The target is a CUB domain-containing protein from the lancelet Branchiostoma floridae, and the sequence used may represent just one domain of it. The site is a patch of strands with an adjoining loop, and the binder is a nanobody (VHH).

Target sequence: MSSVSCSNPAVLTGSSGNFTSPGYPGNYPNNARCSWLITVNSDKVVVIRFISFNLEYDSQCDYDSLTVHDGTNAAAPVLATLCGTSAGPVSTTGNNAFLLFTTDYSETESGFLATFTAEDPPRK

Starting nanobody: QVQLQESGGGLVQPGGSLRLSCAASGSISSLVFMGWYRQAPGKQRELVAAILSDGTTAYADSVKGRFTISRDNAKNTVYLQMNSLKPEDTAVYYCTAVDKEYFERYWGQGTQVTVSS

This is the structural model for those sequences.
């Protein structure tokens, strides 16, 4: 059995940037476990938007998923668990976002291309 | 509200070259993403090449080293230089763009590329 690991979290900083599933725009590998830690200026929040998004669909996203956490690691509150052919924007409450991409042993799609921006927190 | 106009498709022999162009028009002032998808008969549309507003590019493995995407941000125009064309590159090529403000995706009507001897 082969598995693909994106080792330690990719660390992304600055006021904006982009990131992709492994192999993009080609299909992502089976058995992947990749993560990203996004840290922006402490007075901002992270807004993640998807230019392309295509993960194996499941009503519970149990097979292939991208999970967005509101904080620095996978223990942080979950903001979204995403699969299928579209994904709306996701905003954190603080200056960190942690994303975890996991795929199962079969059925792959083209994956995702995402952007992040540091934005002012929403007004109350 | 954005219209995309492709040009440059046609018939070419294997090993030949084509240059596709796609101009954006309408009310868009900036795009975060422009790119090319292609669809061969009986197959799903696949991303061939993409360019982001910061100049970052991405290519399908099947075209790396042969195709080059470029963008003129002032004109909201994307180009695809296709070299060393193969019969398997035969497809309708669609220009696509995503706007920065609303993250809406736009598609062109497509241009046929046919590679045959």

Numbering runs sequentially along each chain and follows no antibody convention. The target's strands contribute N18, T20, R49, F50, I51, L113 and T115 to the site, and the loop adds Y24 and P25. All structures and binding effects here are computed, and none has been tested by experiment. The starting design has no reliably modeled position on the target.

Grafting L52Q onto the starting design is predicted to loosen its grip on the target. The substitution replaces a hydrophobic CDR2 side chain with a polar amide. Losing nonpolar surface may be the cost, but neither version docks convincingly, so there are no contacts to check this against.

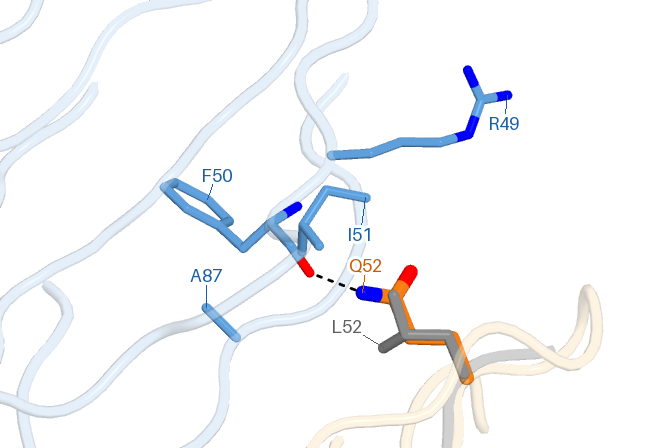
L52Q near target R49, F50, I51 and A87, with the old binder laid onto the new pose; in close-ups the old side chain is gray, the new one orange and target residues blue. Each close-up shows one of several predicted models, with close polar atoms joined by dashes; some don't hold up in repeat predictions, and the text doesn't count them.

With F33L installed instead, the nanobody is expected to be an inferior binder. This CDR1 position stays hydrophobic but loses its aromatic ring. The mutant's placement is uncertain too, which leaves the reason open.

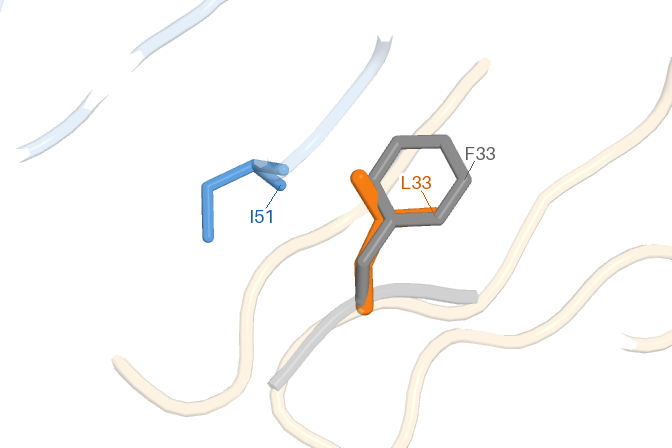
F33L beside target I51, with the old binder laid onto the new pose.

Given F103D+R105K, the mutant is expected to fall short of the starting design in binding. In CDR3, an aromatic ring gives way to a short acidic side chain, and one positive residue replaces another. No dependable pose emerges, and the two effects cannot be separated.

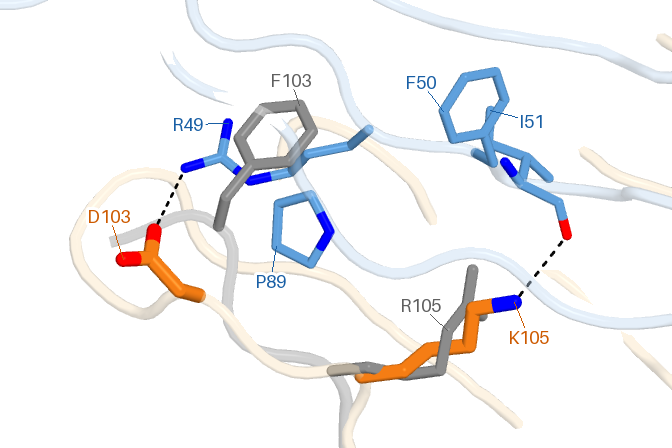
F103D+R105K near target R49, F50, I51 and P89, with the old binder overlaid on the new pose.

F33M+R105A in the binder is expected to lower affinity. A flexible thioether replaces the CDR1 ring, while CDR3 loses a long, charged side chain. The model again offers no trustworthy contacts to explain the result.

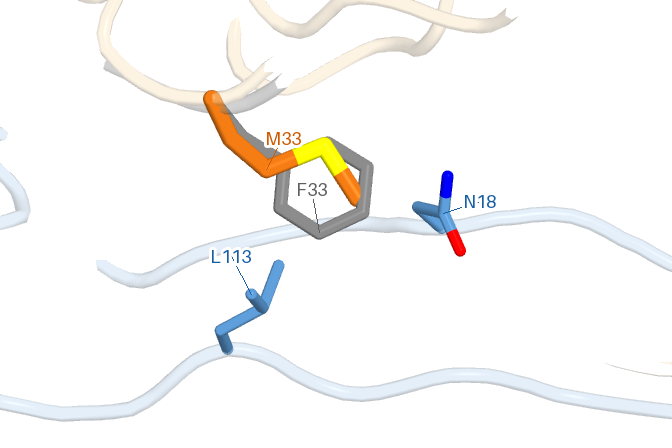
F33M near target N18 and L113, with the old binder laid onto the new pose.

The L52F+Y59V mutant is modeled as probably a worse binder. CDR2 gains a ring at position 52 and trades another for a small branched side chain at 59. Docking remains unresolved, and the starting design is still the best design so far.

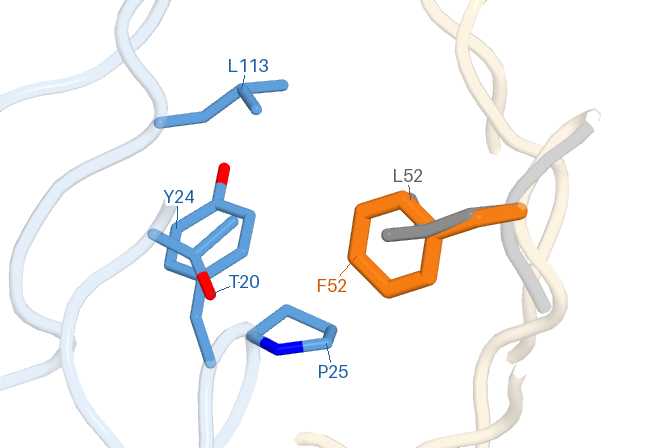
L52F near target T20, Y24, P25 and L113, with the old binder overlaid on the new pose.

For V32I+F103S, the predicted outcome is a loss of affinity. The CDR1 side chain grows by one carbon, and the CDR3 ring is replaced by a small polar group. Without a settled pose, the loss has no structural explanation, and the pair is dropped.

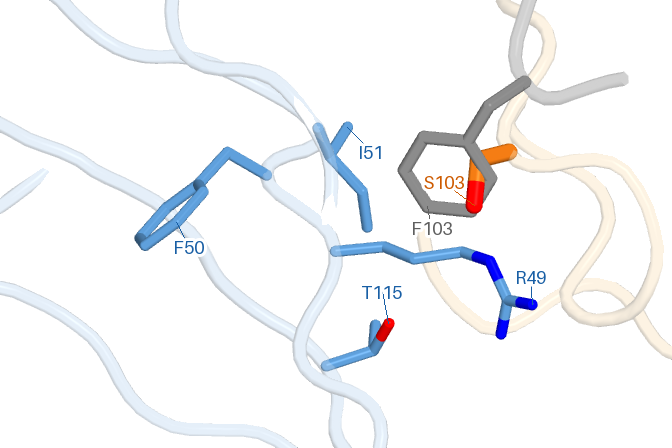
F103S with target R49, F50, I51 and T115.

Grafting F103Y onto the starting design is predicted to improve its grip greatly. Where the F103 design had no clear placement, the mutant has a defined interface. Its Y103, in CDR3, rests against target R49, F50 and I51 and hydrogen-bonds to target T115. Tyrosine differs from phenylalanine only by a hydroxyl, so that group plausibly supplies the bond and fixes the ring where it can pack across the strands. F103Y is carried forward in the new best design so far.

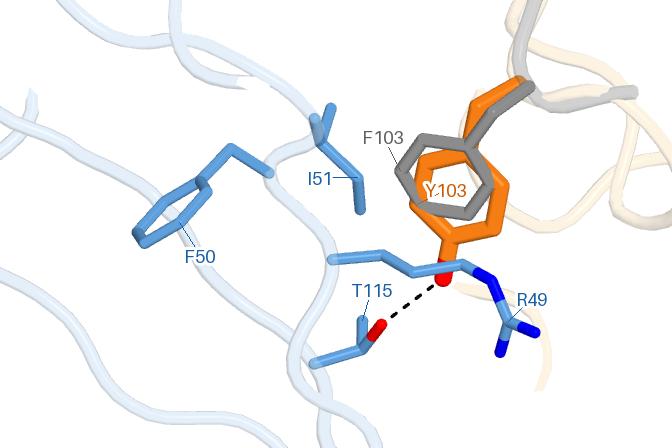
F103Y with target R49, F50, I51 and T115.

With L31F+V32I installed on that design, the nanobody is predicted to be a far inferior binder. Before the change, CDR1 residue L31 makes no consistent contact, while its neighbor V32 sits against target I51. Afterward, the binder cannot be placed reliably. Extra bulk may crowd the fit around I51 or reshape CDR1, although either substitution could be responsible.

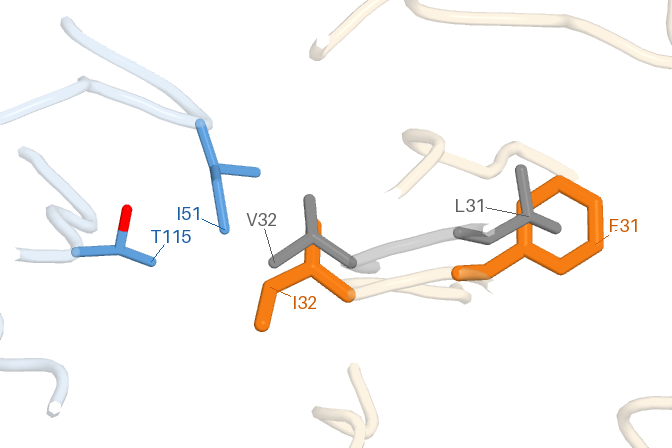
L31F+V32I with target I51 and T115.

Given L52M+Y103L, the mutant is expected to bind far less well than the best design so far. Binder L52 lies against target N18 and L113, while binder Y103 covers target R49, F50 and I51 and bonds to T115. Methionine is more flexible than the leucine it replaces, and leucine at 103 has neither ring nor hydroxyl. The mutant has no dependable pose, and this pair alone cannot show which change matters more.

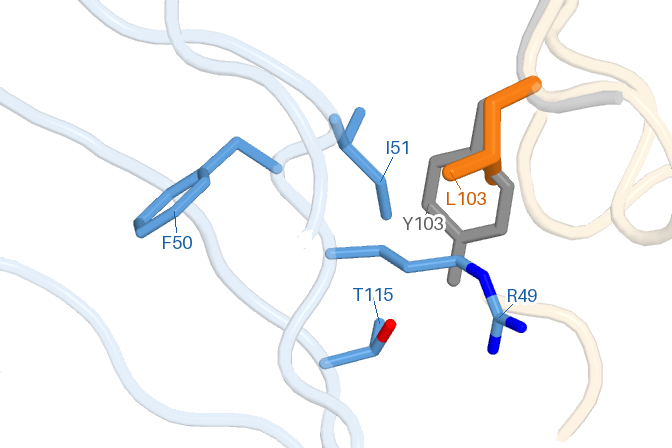
Y103L near target R49, F50, I51 and T115, with the mutant laid onto the earlier design's pose.

V98F in the binder is expected to lower affinity sharply. V98, in CDR3, only grazes target I51, and with phenylalanine there the defined pose is lost. A light contact need not mean there is space to fill, and the ring may simply be too large for this spot.

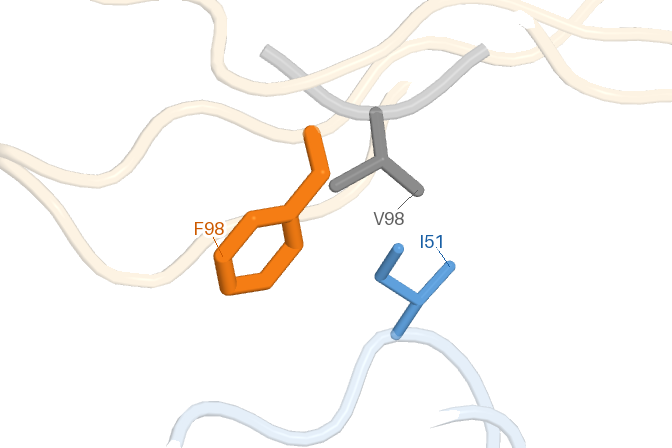
V98F with target I51.

The Y103N+R105L mutant is modeled as probably a much worse binder. In the best design so far, these CDR3 residues each make a hydrogen bond, Y103 to target T115 and R105 to the backbone of target I51. The mutant no longer docks convincingly. Asparagine is polar but may be too short to stand in for tyrosine, and a leucine side chain cannot hydrogen-bond, so both changes could contribute.

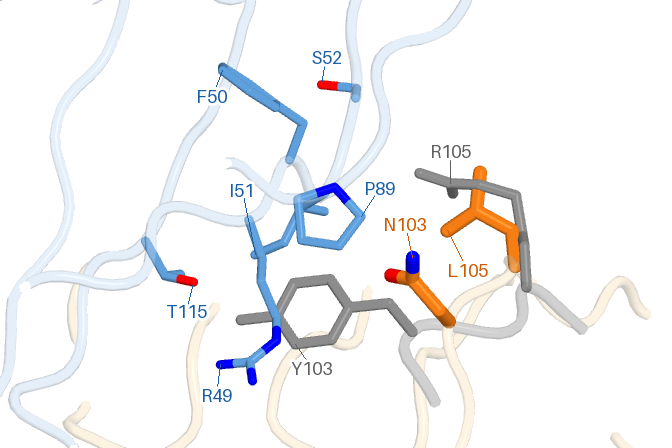
Y103N+R105L near target R49, F50, I51, S52, P89 and T115, with the mutant overlaid on the earlier design's pose.

For Y103L alone, the predicted outcome is a large loss of affinity. The tyrosine's contacts with target R49, F50, I51 and T115 give way to an uncertain placement. This substitution is therefore damaging even without L52M, which suggests that hydrophobic character is not enough at position 103. The F103Y mutant remains the best design so far.

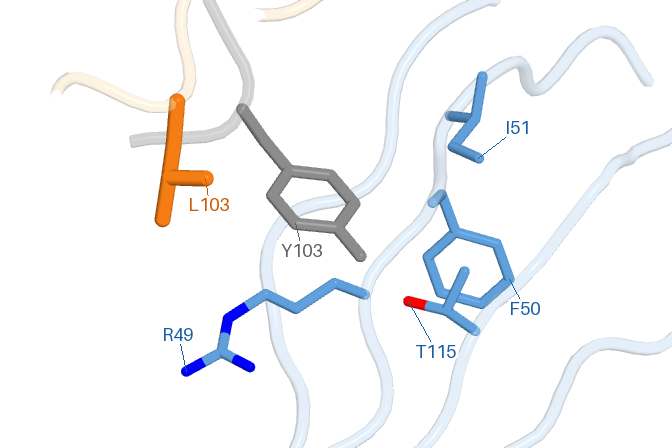
Y103L near target R49, F50, I51 and T115, with the mutant laid onto the earlier design's pose.

Grafting A58L+R105H onto the best design so far is predicted to strengthen its grip greatly. In CDR2, A58 only brushes target P25, whereas L58 packs against target Y24 and L113. In CDR3, H105 keeps the hydrogen bond that R105 makes to the backbone of target I51. The new nonpolar packing between the target's loop and strand is a plausible source of the gain, but neither substitution is tested alone. Both are carried forward alongside F103Y.

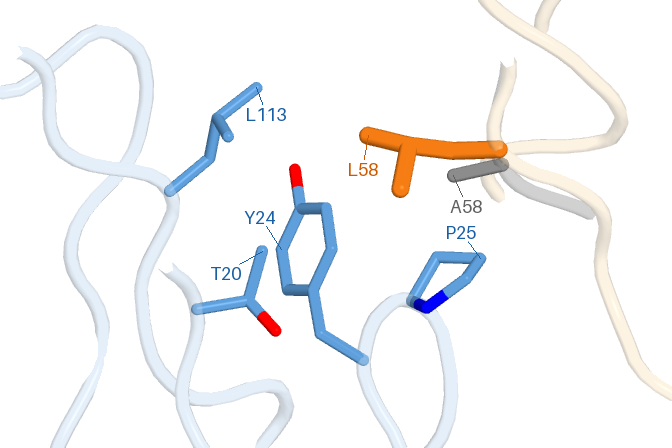
A58L with target T20, Y24, P25 and L113.

With Y103M installed on this new design, the nanobody is expected to be a much weaker binder. M103 still touches target R49, but the tyrosine's packing against F50 and I51 and its hydrogen bond to T115 are gone. Binder V32 also loses its contact with target I51. The rigid tyrosine thus appears to help seat neighboring parts of the interface in a way that flexible methionine does not.

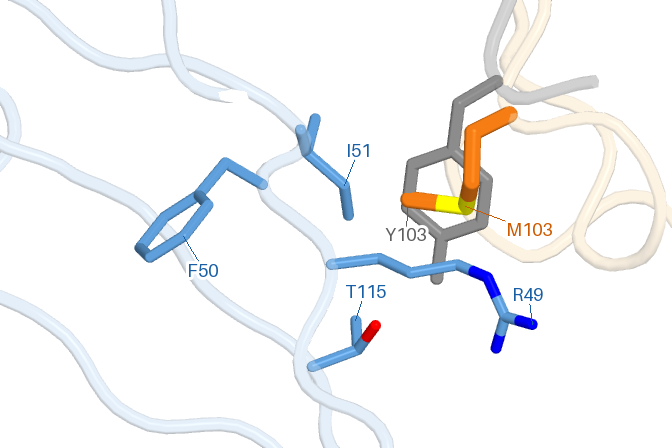
Y103M with target R49, F50, I51 and T115.

Given F33W+Y103W, the mutant is expected to fall far short of the best design so far in binding. Beforehand, binder F33 rests on target I51 and L113, and binder Y103 spans target R49, F50 and I51 while bonding to T115. With two tryptophans, no reliable pose remains. The larger rings may crowd I51, and position 103 also loses its hydroxyl, but the cost cannot be assigned to either substitution.

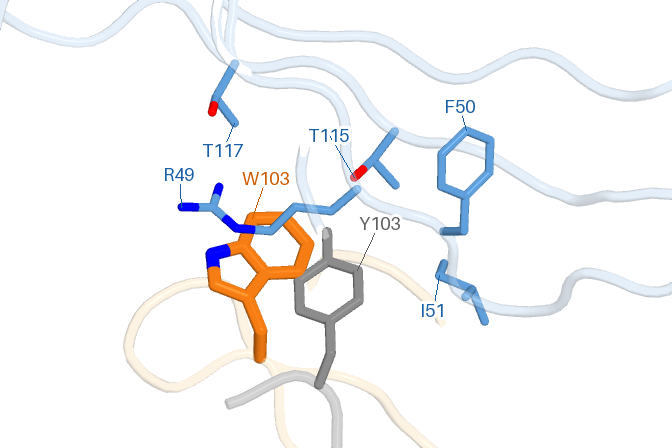
Y103W with target R49, F50, I51, T115 and T117.

The best design overall carries F103Y+A58L+R105H. It is predicted to bind far better than the starting nanobody, and its interface is modeled with confidence.

Final nanobody: QVQLQESGGGLVQPGGSLRLSCAASGSISSLVFMGWYRQAPGKQRELVAAILSDGTTLYADSVKGRFTISRDNAKNTVYLQMNSLKPEDTAVYYCTAVDKEYYEHYWGQGTQVTVSS

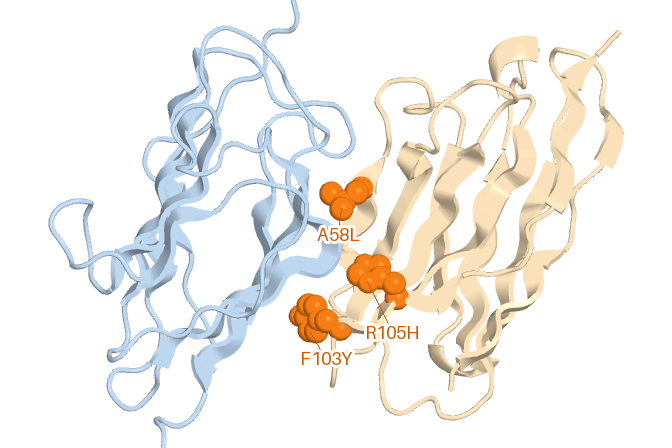
The whole final complex, with the target pale blue, the binder pale orange and the side chains changed by F103Y+A58L+R105H as orange spheres.

The predictions favor a binder that covers the hydrophobic patch around target I51 and L113 and adds hydrogen bonds nearby. The clearest preference is for tyrosine at binder position 103, which packs along target R49, F50 and I51 and bonds to T115. Phenylalanine, leucine and methionine there are each predicted to be far weaker. Binder V32 and F33 cover target I51, and binder F33 and L52 meet target L113. Leucine at 58, reaching target Y24 and L113, and histidine at 105, bonding to the backbone of target I51, are favored as a pair. The final model also has framework L47 against target Y24 and P25, and CDR2 residues D54 and T56 hydrogen-bonded to target N18, though no mutant probes these positions.

The predictions argue against replacing Y103, trading the ring at 33 for leucine, putting polar glutamine at 52 or placing bulky phenylalanine at 98. Paired enlargements at 31 and 32, or at 33 and 103, also fare badly. Added size appears to suit position 58 beside the target's loop, while around target I51 the models favor keeping the existing fit.